# Designing a minibinder for an SRPBCC domain-containing protein from Cytophagales

Target sequence: MQSASQTKESVLTLTRQYDYPAEAVFNAFTEADALAEWWAPSDMFKVSALSLDFKPDGLFRFRMDTEEGPMWAKFTFGNIRRHDLIEFVLSFTDEKGTVTRAPFFESWPLEIFVRVTLEEEGGKTTLTLESSPFNATQQELDTFQQNKDSFRQGTEASLQRLEKILAR

Starting minibinder sequence: LSKKKNGKKYILRAEVTIPYKGKMQLMVFEAEVFSDDTPEEKARKILLAALHYFAMMDGEKGKAPYREFKRRYLEQLKNQ

Folding the sequences together gives this model.
Amino acid sequence: MQSASQTKESVLTLTRQYDYPAEAVFNAFTEADALAEWWAPSDMFKVSALSLDFKPDGLFRFRMDTEEGPMWAKFTFGNIRRHDLIEFVLSFTDEKGTVTRAPFFESWPLEIFVRVTLEEEGGKTTLTLESSPFNATQQELDTFQQNKDSFRQGTEASLQRLEKILAR
Amino acid sequence: LSKKKNGKKYILRAEVTIPYKGKMQLMVFEAEVFSDDTPEEKARKILLAALHYFAMMDGEKGKAPYREFKRRYLEQLKNQ
Repeated sequence: MQSASQTKESVLTLTRQYDYPAEAVFNAFTEADALAEWWAPSDMFKVSALSLDFKPDGLFRFRMDTEEGPMWAKFTFGNIRRHDLIEFVLSFTDEKGTVTRAPFFESWPLEIFVRVTLEEEGGKTTLTLESSPFNATQQELDTFQQNKDSFRQGTEASLQRLEKILAR
Repeated sequence: LSKKKNGKKYILRAEVTIPYKGKMQLMVFEAEVFSDDTPEEKARKILLAALHYFAMMDGEKGKAPYREFKRRYLEQLKNQ
């Protein structure tokens, strides 16, 4: 029997409203120290910027210090439209910036594509964040799908920390 | 000048049962280690994987299961 239904997209979507204009929300991605401060799923990580080149094909490289030692990761930016759109690929790396597997799942996707859109109305901004596996095998898609709710929680924690950056 | 390891590279597998999400659950973490890493270095690599997993899966609520995994894992190693 043929199931004609499309496989559900392995896309995690979050939406959050901030009581700030889109320029303010956008600028939290453009400053290395700000981005490092809010991009974390919990306070078990202290994130430090190594470098930020905020442009298409540019990199944000960072380290995450924990009580058990450091880890490294990067964003590789894609399309960027000022105050409106930021796309990037998220990956773990070694200290030199070479992409590596996540330490916790053998089949976690090597790379995650993220699209952030900002829509402003009345001085408030709705941020929509979409995450999906990038160039992933079927096994990696399945692993992402099985763990979406937990990945959502970590991403929501980061978006809550962004609120604190904006309130300053 | 980078530090190079002269030992053989292998995958260390740690298996520890902890109370997690309402039941006793076997947690398995793996880390790439070198044979000449100290026992402390090897344990730290496993604990980093566990820390990252629980933080990612449970956010701030991941501290408790992470600490329980760490406690039991270190106790397990001390008894070897």

All structures and shifts in binding described here were predicted by computation, not measured.

## The acidic edge of the site

The first step applied K70S to the starting design, which served as the template. Binder K70, in helix 2, formed salt bridges with target E67 and E68. Predicted binding with K70S worsened sharply. The variant could not be placed on the target with confidence. Serine is short and uncharged, so the loss of charge pairing was the likely cause.

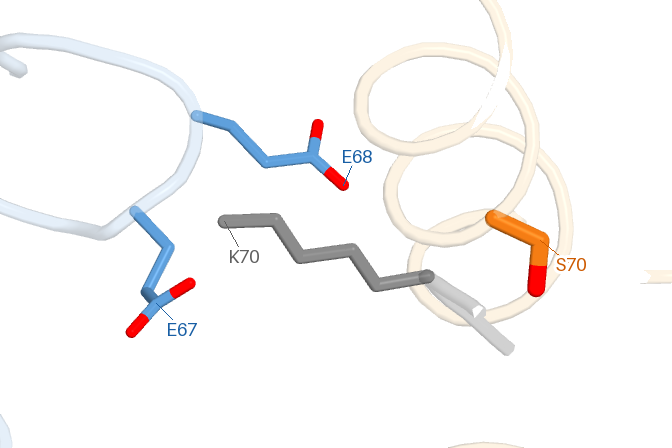
K70S beside target E67 and E68, with the old side chain in gray, the new one in orange and target residues in blue. These views use one predicted model apiece and draw its polar contacts as dashes; only those that persist from model to model count as bonds in the text.

## The face of helix 1

Next came Y53M/A55R. Binder Y53 rested on target F104 and F105, and binder A55 on target F45. The variant's computed affinity came out behind the template's, and no reliable pose emerged. Removing a ring from an aromatic patch could have hurt, as could forcing a long, charged arginine against phenylalanine.

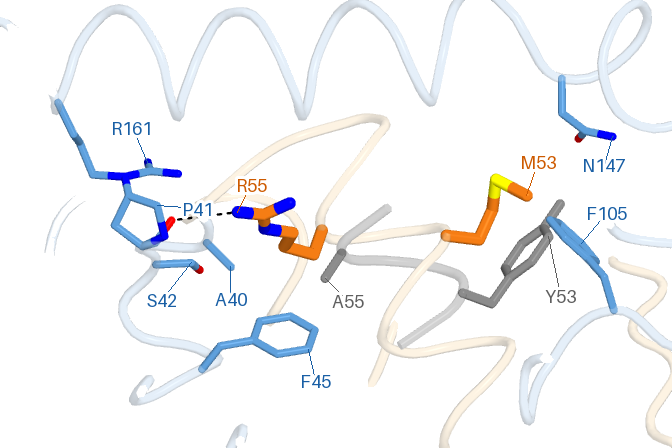
Y53M/A55R, with target residues including F45 and F105.

L48I/L51G replaced binder L48, which touched target T66, E68 and M71, and binder L51, which touched target M44, F45 and T66. The predicted effect was weaker binding. The binding mode became uncertain. Isoleucine branches close to the backbone, while glycine offers no side chain and tends to destabilize helices, so either change could have been responsible.

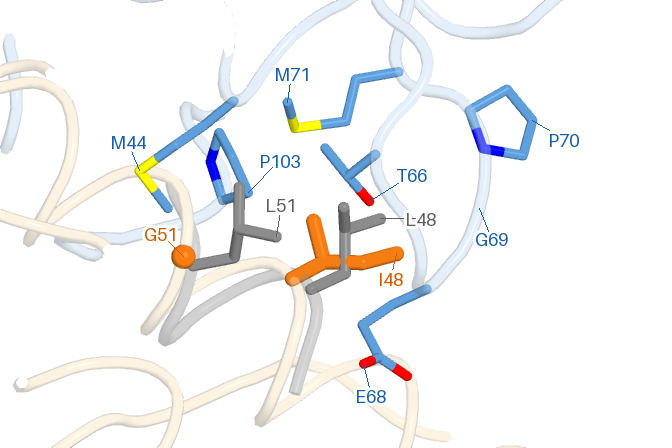
L48I/L51G near target M44, T66, E68 and M71.

R44H/L51Y changed the same leucine at 51, along with binder R44, which lay against target E68. Modelled binding worsened. Binder H44 hydrogen-bonded to the backbone of target E68, and binder Y51 to that of target M44, but Y51 did not reach target F45. Binder L48 also lost target T66. The bulky tyrosine may have disturbed the packing, although the lost arginine charge could also have mattered.

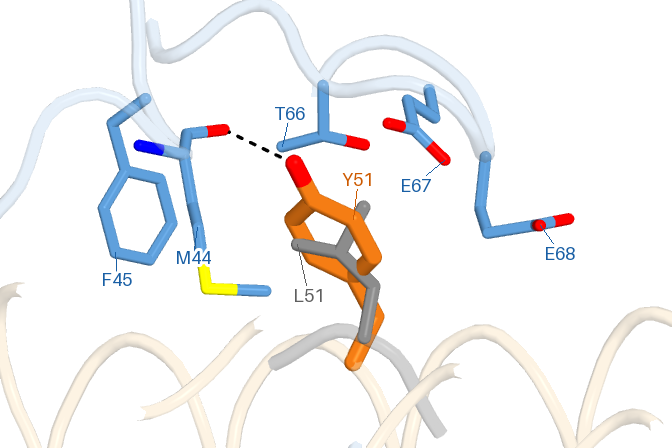
L51Y among target M44, F45, T66, E67 and E68.

R44Y/M57N again replaced the arginine beside target E68, this time with binder M57, which packed against target S150 and made a backbone hydrogen bond to it. Predicted affinity fell far behind the template's. No dependable complex was obtained. Plausible costs were the loss of a positive charge near a glutamate and the loss of a long nonpolar side chain.

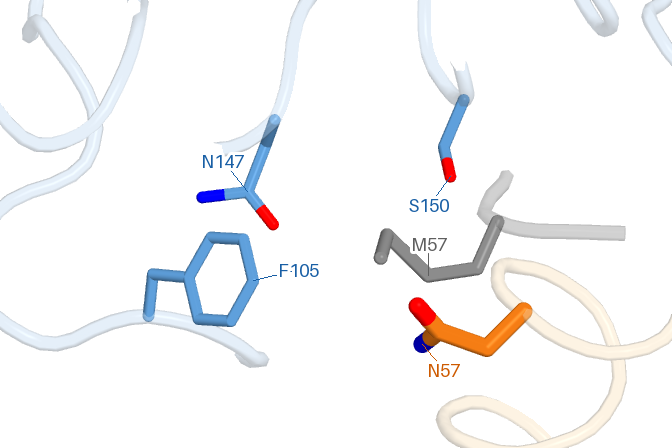
M57N laid onto the template's pose, near target F105, N147 and S150.

A49V enlarged binder A49, which touched target P103. The expected effect was stronger binding. Valine kept that contact and also reached target F104, while binder M56 gained target P41 and binder Y66 gained target M44. Its extra methyl groups probably filled spare room on a nonpolar surface. This variant became the template.

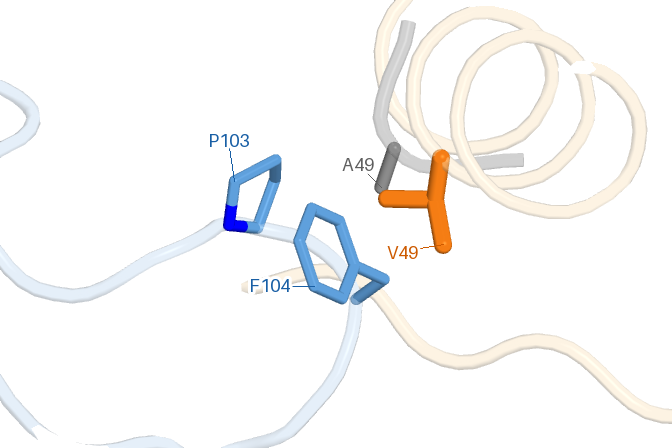
A49V beside target P103 and F104.

## The end of helix 1 and helix 2

M57I/E60L altered the binder methionine on target S150 together with binder E60. That glutamate packed on target S42 and D43 and hydrogen-bonded to the D43 backbone, despite their like charges. Computed binding worsened. The binder shifted, leaving I57 on target Q153 and L60 on target D43, while binder V49 and H52 lost some of their nonpolar partners. New hydrogen bonds from binder E32 to target E106 and S107 apparently did not compensate.

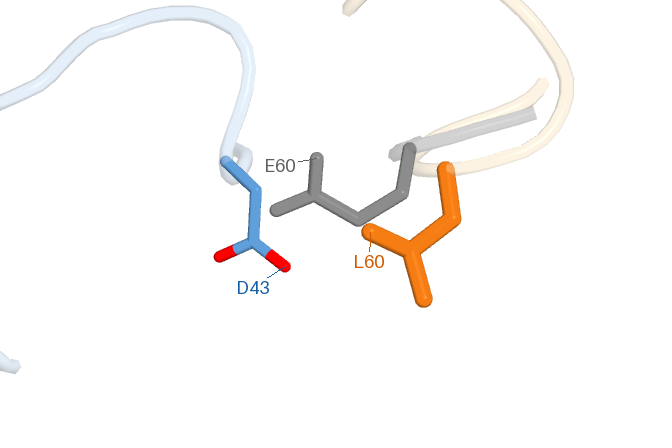
E60L near target D43, with the old binder laid onto the new pose.

The following step tested E60L alone, replacing the same glutamate at target S42 and D43. Its predicted affinity came out far behind the template's, with no trustworthy pose. The backbone hydrogen bond, which leucine's side chain cannot make, seemed to be worth more than relief from charge repulsion. I57 may have softened the loss in the previous step by allowing another pose.

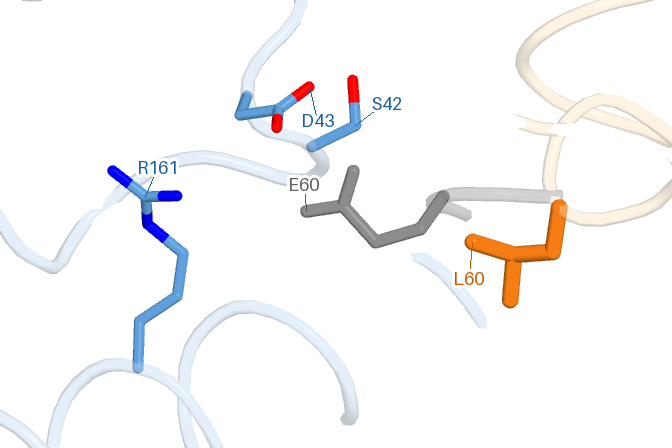
E60L laid onto the template's pose, near target S42, D43 and R161.

In R44F/M56L, binder R44 by now only grazed target E67 and E68, whereas binder M56 packed on target P41 and F151. The predicted effect was much weaker binding. The pose was again unresolved. Branched leucine may have lacked methionine's reach, but this was also another variant that removed the positive charge at 44.

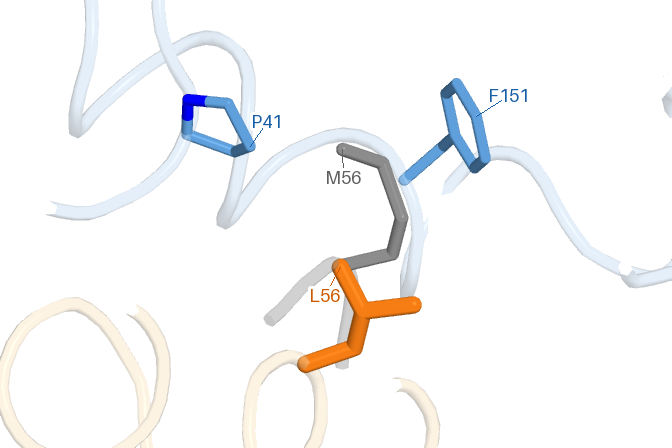
M56L laid onto the template's pose, near target P41 and F151.

L1F/K70E changed binder L1, which had no steady target contact, and the binder lysine paired with target E67 and E68. Modelled binding worsened greatly. Binder F1 remained off the interface, while binder E70 set a negative charge beside the target glutamates and binder Y66 lost packing on target M44 and E67. Repulsion was the likely cause, consistent with K70S, although L1F was not tested separately.

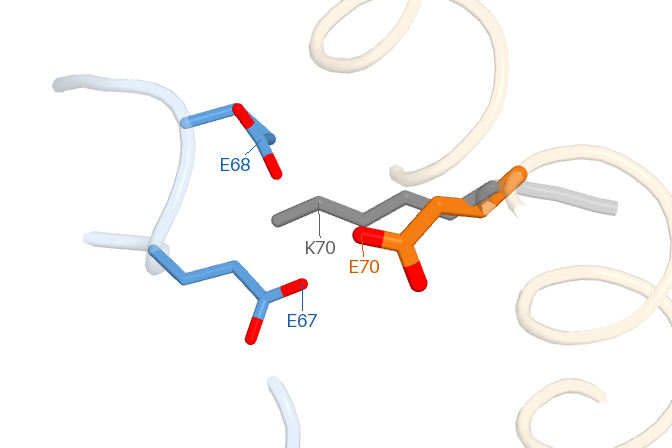
K70E facing target E67 and E68.

## Around target T66 and E67

L51S/R67Y replaced the binder leucine on target M44, F45 and T66, and binder R67, which had no lasting partner. Computed affinity came out ahead of the template's. Binder S51 hydrogen-bonded to target T66 and touched target E68, and binder Y67 packed against and hydrogen-bonded to target E67. Binder H52 also gained contacts with target D65, T66 and G69. The smaller residue at 51 may have let this polar stretch settle closer, though either change could have contributed. Both were carried into the new template.

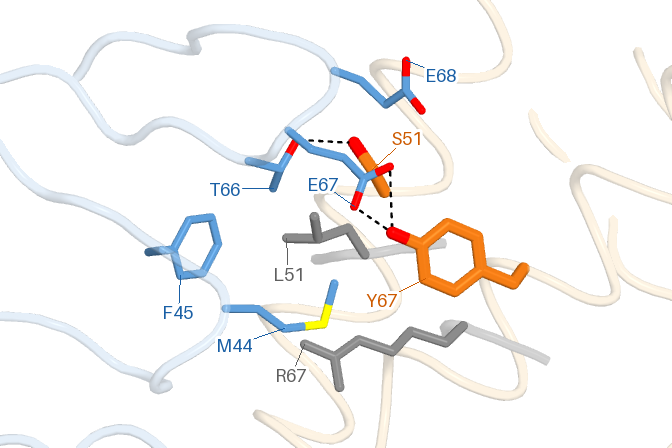
L51S/R67Y among target M44, F45, T66, E67 and E68.

S51L then exchanged the binder serine bonded to target T66 for the original leucine, keeping binder Y67. The predicted effect was much weaker binding. Leucine returned to target M44, F45 and T66, but the pose shifted and binder H52 lost target D65 and T66. Serine therefore mattered, at least alongside Y67. Taken with the tyrosine and glycine variants, this suggested that position 51 suited a small side chain, though perhaps not the absence of one.

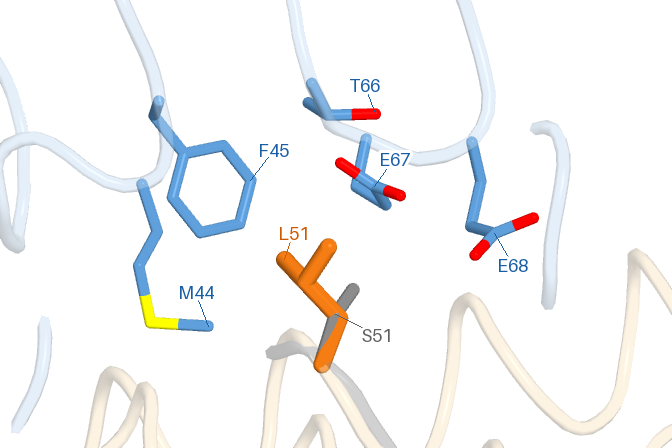
S51L near target M44, F45 and T66, with the old binder laid onto the new pose.

## The aromatic patch and the binder's periphery

Y53F/M57S changed binder Y53, then on target F104, and binder M57, then on target F105 and N147. Predicted binding worsened sharply. Binder F53 still packed on target F104 and added F105, but binder S57 merely brushed target S150 and Q153. Lost methionine packing was the likelier explanation, although a role for the tyrosine hydroxyl could not be excluded.

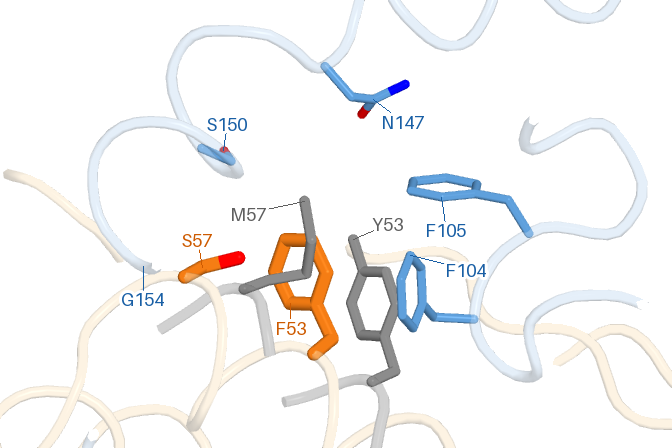
Y53F/M57S near target F104, F105, N147 and S150.

H52A/D58N altered binder H52, which touched target F45, M64, D65, T66, M71 and F104 and hydrogen-bonded to the backbone of target G69. Binder D58 had no steady contact. The variant's expected affinity came out ahead of the template's. Binder A52 kept only target M71 and F104, binder N58 skimmed target S150 and Q153, and binder S51 lost its bond to target T66, so that bond was apparently dispensable. Elsewhere, binder M56 regained target F151, binder M57 reached target F104, and binder K21 hydrogen-bonded to target S150.

Removing the bulky, polar histidine may have seated the helix better on the aromatic patch, but removing the charge at 58 could also have helped. This variant became the template.

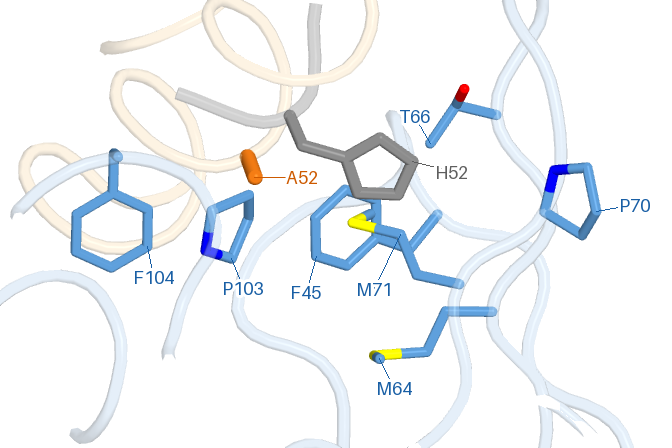
H52A amid target F45, T66, M71 and F104.

L1M/M27L changed binder L1, in a loop, and binder M27, in a strand, neither in steady contact with the target. The predicted effect was neither stronger nor weaker binding. The new side chains also stayed off the interface, which probably explained the result, and the template was retained.

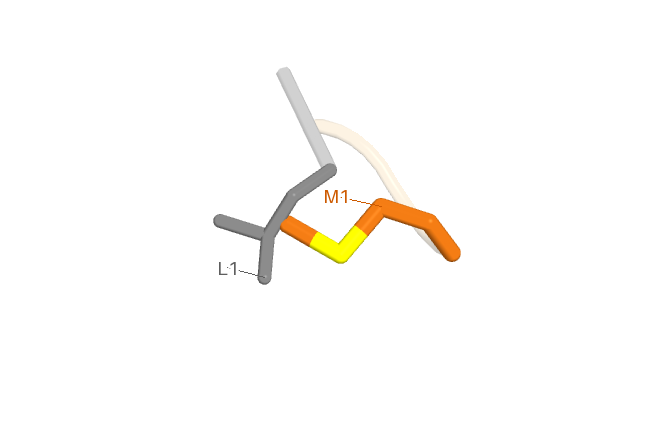
L1M, with the old binder laid onto the new pose and no target residue close enough to draw.

## What the target wants from a binder

The best design combined A49V/L51S/H52A/D58N/R67Y. It had a confidently modelled interface and was predicted to bind far better than the starting design.

Final sequence: LSKKKNGKKYILRAEVTIPYKGKMQLMVFEAEVFSDDTPEEKARKILLVASAYFAMMNGEKGKAPYYEFKRRYLEQLKNQ

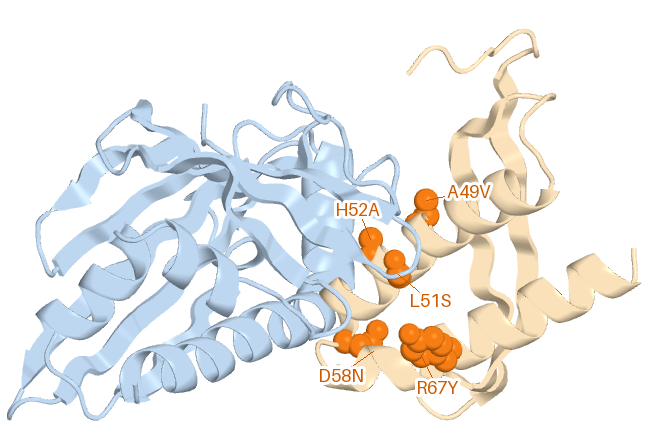
The final complex, with the target in pale blue, the binder in pale orange and side chains that differ from the start as orange spheres.

The predictions favored a largely nonpolar helix 1 against the target's aromatic patch. Binder V49 and Y53 covered the stretch from target P103 to F105, and the long, flexible binder M56 and M57 both reached target F104 and F151. Small residues were favored between them: serine at 51 and, with less direct evidence, alanine at 52 and 55. The benefit of A52 was never separated from that of N58.

At the polar edge, the predictions favored binder K70 against target E67 and E68, and binder E60 bonded to the backbone of target D43. Binder K63, paired with target D43, and binder Y66 and Y67, bonded to the target glutamates, completed this edge, though none was tested alone.

The clearest things to avoid were losing the positive charge at binder position 70, leucine at 60, and bulk at 51. Every variant that replaced binder R44, L48, Y53, A55, M56 or M57 was also predicted to bind less well, but each carried a second change, so the case for keeping those residues remained tentative.